The starting design was a 63-residue minibinder directed at a tetrapyrrole methylase domain-containing protein from Euryarchaeota, and it met the target through its third helix and C-terminal tail. Nothing was measured in the lab: structures were computed, and each effect was judged from the predicted interface.

Target: MIIVGVGAGTGMLTEEGIAKIRAAKLIYGSDRAIELAKPYAAVDAELIEITDYKALRTLPDDAVVLSTGDPLMAGLGYLPGEVIPGISSMQVAFARLKASWTNVAVVNAHGKDHASAISRAVADAAAGHSVFVIADPDFSVAELAKALTAVSADMRIAVCEDLGYSYERVAEGTVVQPPDVRSRLFCVVVGY

Starting design: SPELNHQAANPDLSPEAKAKFQQMADAYDDTAGKQGADSPEAQRLKEEFLSQYDDYIIENLLP

Folding the sequences together gives this model.
């Protein structure tokens, strides 16, 4: 299979990714990934929503598997085959903030152990990194901000929502007055 | 196997998961060294690694 990063939002595919999508007869993805890729798919391509992630490993060599953002940023890049990069939500977030990301630490906060993810984010911020947090809809920005006050009360925090869509929102604050969250699709940048 | 060892070193794994997958990668390497990588037992160990690795990723790391 070929794993294609489709970008964080609209227009964030690479030309390399578009070429793979155009050539494919069989395309798997989430609903959101399919919507981003659909304009480039061949008219006769079969576009299939993923309902069984375990079954993806057995797909044929010429199948395209779509991954939102970049496949190696908490995406489907663990699957066998060629990986085609996409514009990650981290690249978009740091572009909106106009902040360097060469010293960033990435924390994946998906799953049920948000306390562990917050602890890692605090440790990385205390070590002098900016931190990019991959959030799920239940992740508490307020709890993260509260924990980060131990590092610095002046630390900047940004909530980045729906990046790459016309309705994207980037809200900046500090750990003592953090921004609210209004969307289910968001990430957090701290210490930038 | 360079591939299995690379996957076992994934920084997104918990320390417990790293140790587990490294032990499984070592078991594969020992069996493949003694019986050949194409042996039924080496293939079975590789399949078990990949099955458990995919379960871990899907349950813990995918959005």
């Amino acid at each position: 299979m070929i794993i294609v990063g489709v970008g964080a939002g609209t227009g964030m595919l690479t030309e390399e990714g578009i070429a793979k999508i155009r050539a494919a007869k069989l395309i798997y993805g989430s609903d959101r990934a399919i919507e981003l890729a659909k304009p480039y798919a061949a008219v006769d391509a079969e576009l299939i929503e993923i309902t069984d992630y375990k079954a993806l490993r057995t797909l044929p060599d010429d199948a395209v598997v779509l991954s939102t953002g970049d496949p190696l940023m908490a995406g489907l890049g663990y699957l066998p085959g060629e990986v085609i990069p996409g514009i990650s939500s981290m690249q978009v977030a740091f572009a909106r903030l106009k902040a360097s990301w060469t010293n960033v630490a990435v924390v994946n906060a998906h799953g049920k152990d948000h306390a562990s993810a917050i602890s890692r984010a605090v440790a990385d911020a205390a070590a002098g990194h900016s931190v990019f947090v991959i959030a799920d809809p239940d992740f508490s920005v307020a709890e993260l901000a509260k924990a980060l006050t131990a590092v610095s009360a002046d630390m900047r925090i940004a909530v980045c929502e729906d990046l790459g869509y016309s309705y994207e929102r980037v809200a900046e604050g500090t750990v003592v007055q953090p921004p609210d969250v209004r969307s289910r699709l968001f990430c957090v940048v701290v210490g930038y | 196997s360079p591939e299995l060892n690379h996957q076992a070193a994934n920084p997104d794994l918990s320390p417990e998961a790293k140790a587990k997958f490294q032990q499984m990668a070592d078991a594969y390497d020992d069996t493949a060294g003694k019986q050949g990588a194409d042996s039924p037992e080496a293939q079975r160990l590789k399949e078990e690694f990949l099955s458990q690795y995919d379960d871990y990723i899907i349950e813990n790391l995918l959005p």

Along binder helix 3, L50 and D54 lay against target R57, with D54 forming a salt bridge, while S51 and D55 engaged target K54. Binder I57 rested on target Y78, and I58 on target Y53 and K54. In the tail, L61 made a backbone hydrogen bond to target N108, L62 nestled among target Y53, G75, L76 and Y78, and P63 touched target H110. Each variant was compared with the template, the best design up to that point.

The first variant, Q7W with I58K, underperformed badly in silico. Binder Q7, in helix 1, had only grazed target Y78, whereas I58 had provided a nonpolar contact. The variant could not be placed reliably on the target, so its contacts were unknown, but a lysine beside target K54 may have introduced charge repulsion.

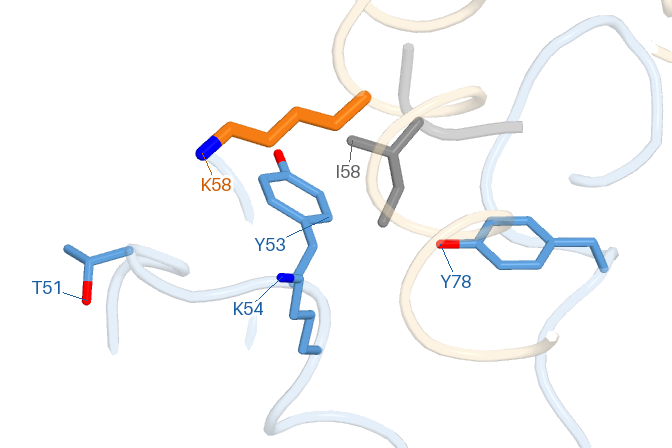
I58K near target Y53, K54 and Y78, with the old side chain gray, the new one orange and target residues blue. The close-ups each come from a single predicted structure, whose polar contacts are dashed; the text counts only contacts that most of the models share.

I57M and N60H, both in helix 3, were favored by the calculation and entered the template. The flexible methionine kept the contact with target Y78, and the histidine brushed target N108 and K112 as well as H110. Binder L61 exchanged its bond to target N108 for contact with A74. These small shifts did not clearly explain the gain.

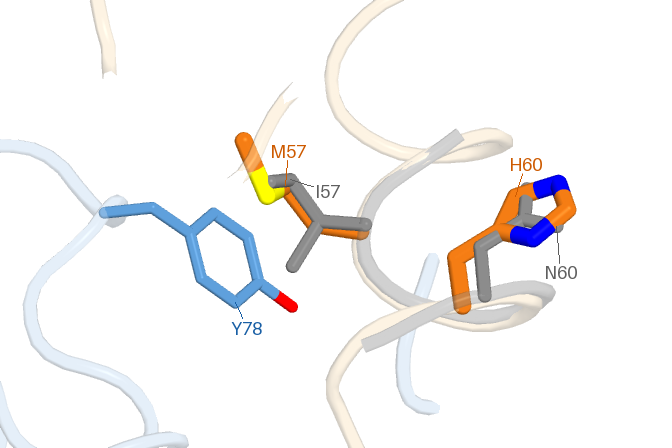
I57M and N60H, shown with target Y78.

With I58A and P63Q, the modelled interface deteriorated sharply. The terminal glutamine stayed against target H110 and added a backbone hydrogen bond to R32. Alanine, however, reached target Y53 but not K54, and binder S51 and D54 also lost contacts with that lysine. A shorter side chain at 58 may have left the helix poorly seated.

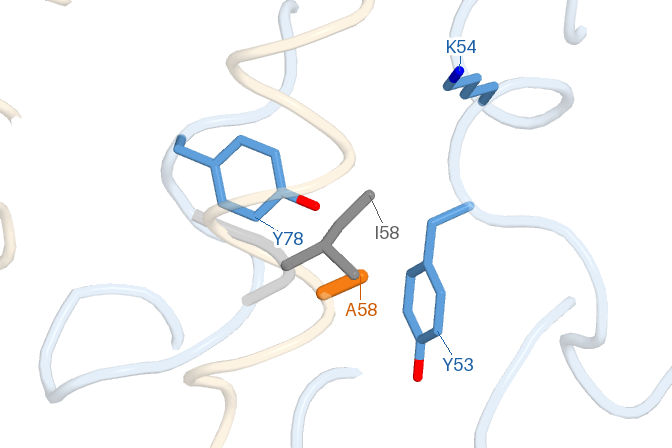
I58A beside target Y53, K54 and Y78.

The pair M57L and I58V was strongly disfavored, and no dependable binding arrangement emerged. Both changes preserved hydrophobic character where helix 3 had met target Y78, Y53 and K54. The result suggested that side-chain length and shape mattered here too, although neither change could be singled out.

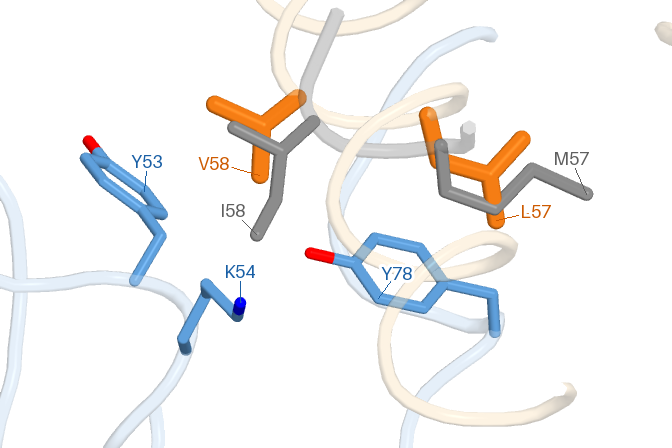
M57L and I58V with target Y53, K54 and Y78.

A variant carrying D55S and L62M underperformed the template. Serine reduced the helix 3 salt bridge with target K54 to a hydrogen bond. In the tail, methionine left the leucine's site to lie against target A74 and I134, making a backbone-to-backbone hydrogen bond with A74. The new contacts perhaps failed to repay the lost charge pair and leucine packing.

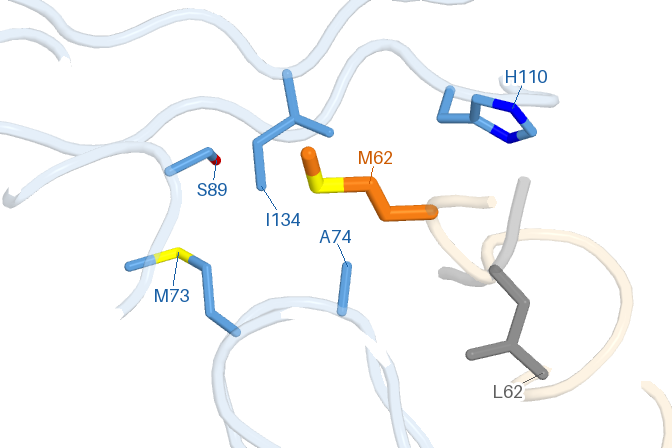
L62M near target A74, H110 and I134, with the old binder laid onto the new pose.

The calculation disfavored D12E with L61M. Binder D12, in the loop after helix 1, had been only marginally in touch with target K112, and glutamate found no lasting partner. Methionine at 61 merely skimmed target A74 and N108, where leucine had sat firmly against A74, so looser tail packing was a plausible cause.

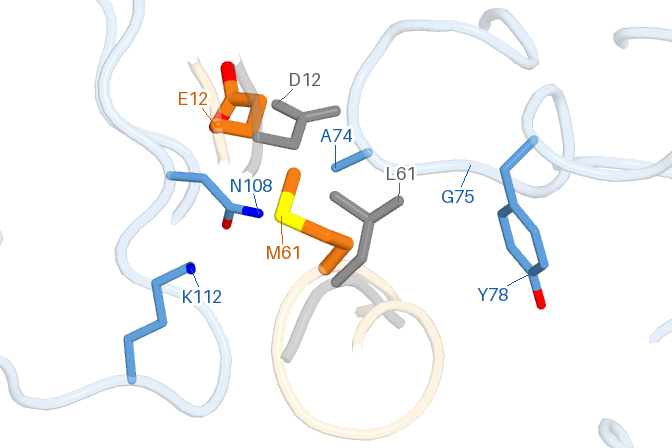
D12E and L61M with target A74, N108 and K112.

When L62D and P63Q were combined, the modelled interface improved, and both changes joined the template. The tail rearranged. Aspartate made a backbone-to-backbone hydrogen bond with target A74, lay against H110 and I134, and hydrogen-bonded to H110, a partner suited to a carboxylate. Glutamine bonded to target Y53 and, through backbone, to R32. Binder L61 moved onto target Y53, G75 and L76, largely taking over the site of L62, and H60 gained a backbone bond to target N108. The tail thus appeared to add polar anchors while keeping a leucine on the nonpolar patch.

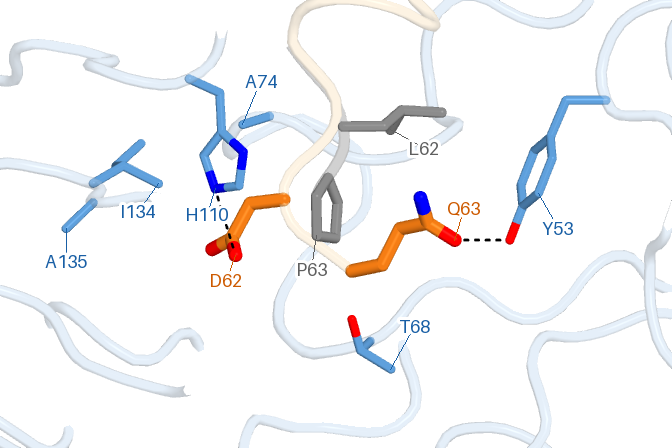
L62D and P63Q among target Y53, A74, H110 and I134, with the old binder laid onto the new pose.

Changing binder Y53 and I58 together, as Y53K and I58N, proved heavily unfavorable in silico. The helix 3 tyrosine had lightly touched target R57 and Y78, but lysine held no regular contact. The polar asparagine retained target Y53 and lost K54. Binder L50 and D54 also lost packing against target R57, consistent with a loosened helix.

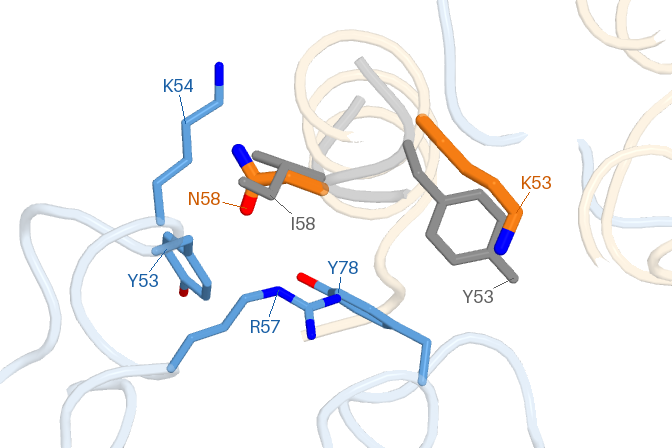
Binder Y53K and I58N facing target Y53, K54, R57 and Y78.

E59Q with L61F underperformed in silico. Phenylalanine reproduced the leucine's contacts with target Y53, G75 and L76 and its backbone bond to H110, although binder Q63 no longer lay against target Y53. Position 59, late in helix 3, remained at the fringe near target K112 but lost a charge complementary to it. The contacts offered little explanation for the decline.

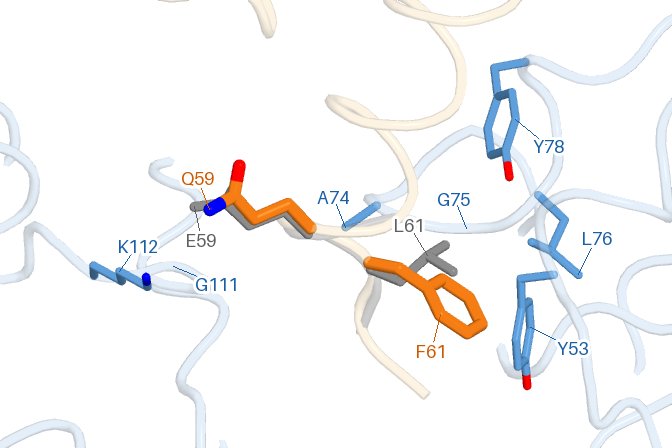
E59Q and L61F with target Y53, G75, L76 and K112.

The modelled interface deteriorated greatly with D54N and E59R. Asparagine touched target R57 and Y78 but could not keep the salt bridge, and arginine brought positive charge near the loop bearing target K112. Binder E47 picked up a salt bridge to target R57, yet L50 lost that residue and S51 lost its bonds to target K54. Removing acids opposite a basic surface probably contributed.

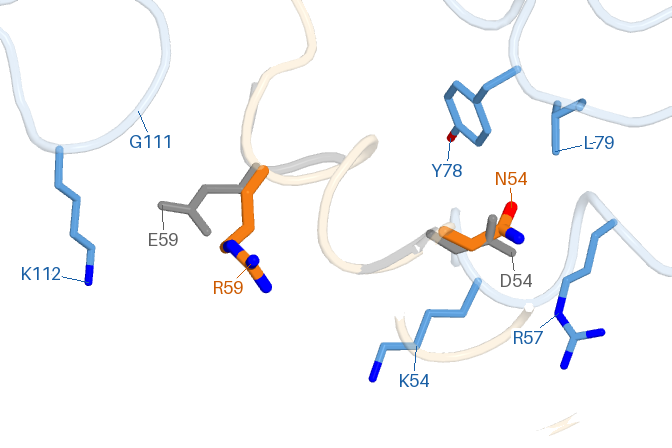
D54N and E59R near target K54, R57, Y78 and K112.

Two tail changes, L61G and D62E, were disfavored by the calculation. Glycine kept the backbone bond to target H110 but had no side chain to cover Y53, G75 and L76. The longer glutamate preserved the contacts with target A74 and I134 and still touched H110, but without the aspartate's hydrogen bond. Either loss could have accounted for the result.

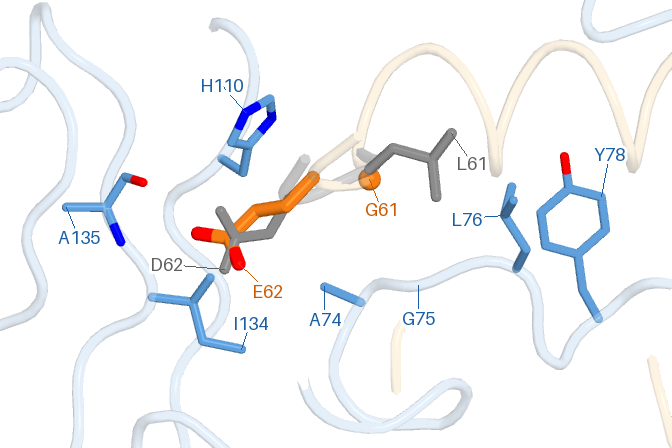
L61G and D62E beside target A74, G75, L76, H110 and I134.

S51A together with D62W fell below the template in silico. Alanine, lacking the serine hydroxyl, made no persistent contact where helix 3 had bonded to target K54. Tryptophan spread across target M73, A74, S89, H110, F132, I134 and C187 but gave up the hydrogen bond to H110. Broader nonpolar contact seemingly did not make up for the lost polar bonds.

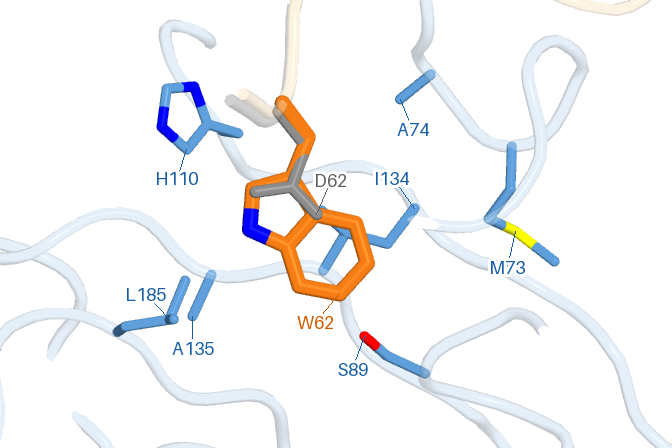
D62W among target M73, A74, S89, H110 and I134.

The calculation strongly disfavored I58G with Q63L. Glycine, a poor helix former, left only faint contact with target Y53 and Y78, and binder S51 lost its bonds to target K54. The terminal leucine lay against target H110 and gave up the glutamine's bonds to R32 and Y53. Both helix and tail appeared less well anchored.

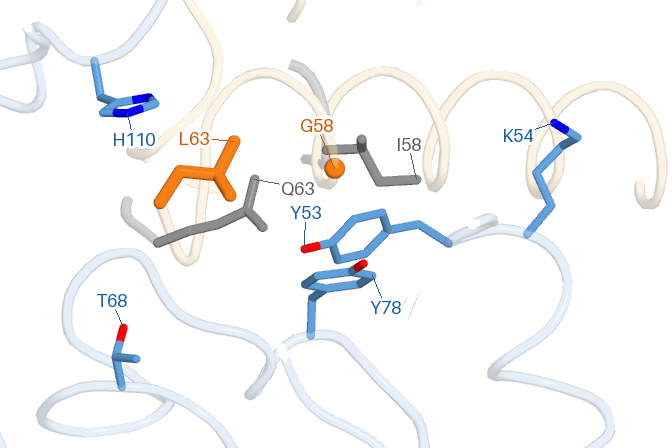
I58G and Q63L with target Y53, K54, Y78 and H110.

A8V with P11F outperformed the template in silico and was carried forward. Position 8, in helix 1, stayed clear of the target either way. In the following loop, proline had also made no sustained contact, but phenylalanine settled against target L72, G77 and Y78, a surface suited to an aromatic ring. Binder Q7 gained a hydrogen bond to the backbone of target Y78, and binder Y53 closed onto the same residue. This added patch probably explained the gain, though an indirect effect of valine was not excluded.

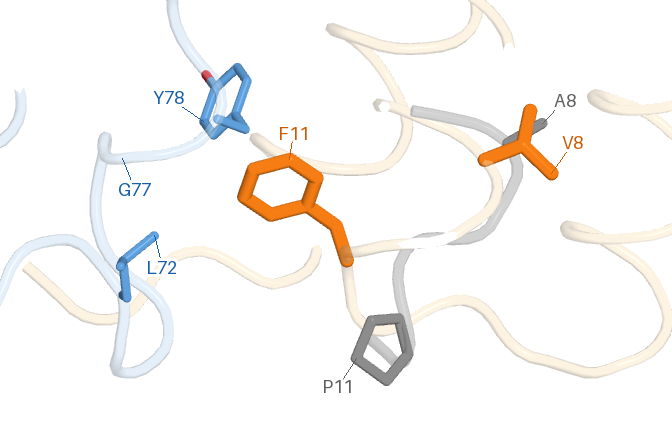
A8V and P11F with target L72, G77 and Y78, with the old binder laid onto the new pose.

After the helix 3 changes M57V and E59Q, the modelled interface deteriorated. The shorter valine still touched target Y78, but binder F11 shifted away from target G77 and Y78 toward A74. Glutamine lost the contact that glutamate had made with target K112. Disturbed packing around target Y78 and the missing negative charge were both possible causes.

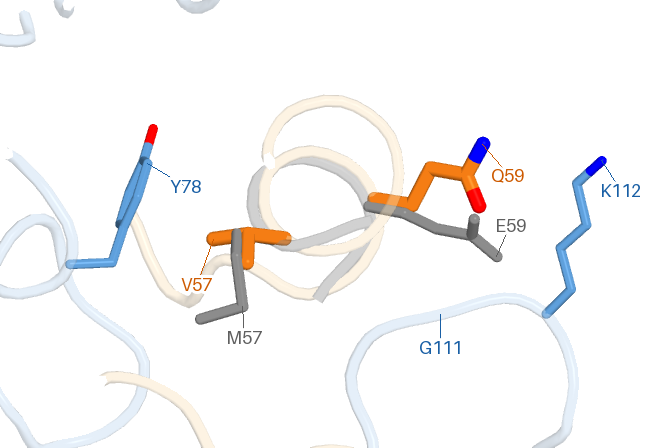
M57V and E59Q near target Y78, G111 and K112.

The variant with F11Y and D62F underperformed by a wide margin in silico. Tyrosine, though only a hydroxyl larger, did not hold the loop's contact with target L72, G77 and Y78, and binder Q7 and Y53 also let go of target Y78. In the tail, phenylalanine kept the backbone bond to target A74 and reached L185, but lost the hydrogen bond to H110. Either the loop patch or the tail anchor may have been decisive.

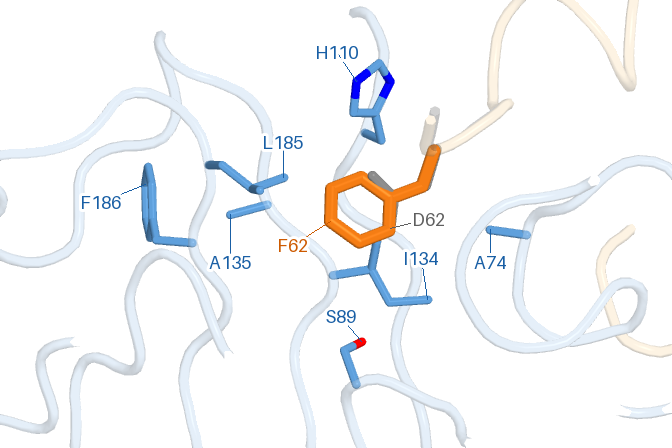
D62F among target A74, H110, I134 and L185.

The best design overall carried A8V, P11F, I57M, N60H, L62D and P63Q. It far outperformed the starting design in silico, and its interface was predicted with confidence.

Final design: SPELNHQVANFDLSPEAKAKFQQMADAYDDTAGKQGADSPEAQRLKEEFLSQYDDYMIEHLDQ

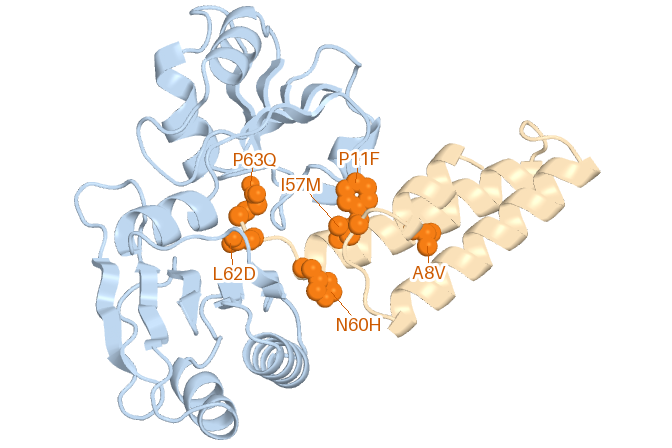
The final complex, with the target pale blue, the binder pale orange and side chains that differ from the start as orange spheres.

Because changes came in pairs, the preferences at single positions remained inferences. The predictions favored a nonpolar core of binder F11 and M57 around target Y78, I58 against target Y53 and K54, and L61 over target Y53, G75 and L76. Beside it, they favored polar and acidic partners for the target's basic residues: S51 and D55 for K54, D54 for R57, and E59 near K112. The favored tail made backbone bonds to target N108, H110 and A74, with a short acid at 62 bonding to target H110 and a glutamine at 63 that finally bonded to target T68.

The calculations argued most consistently against replacing binder I58, since every variant that did so fared far worse. They also disfavored variants that neutralized the helix 3 acids, replaced L61, added a hydroxyl to F11, or exchanged D62 for a longer or aromatic side chain.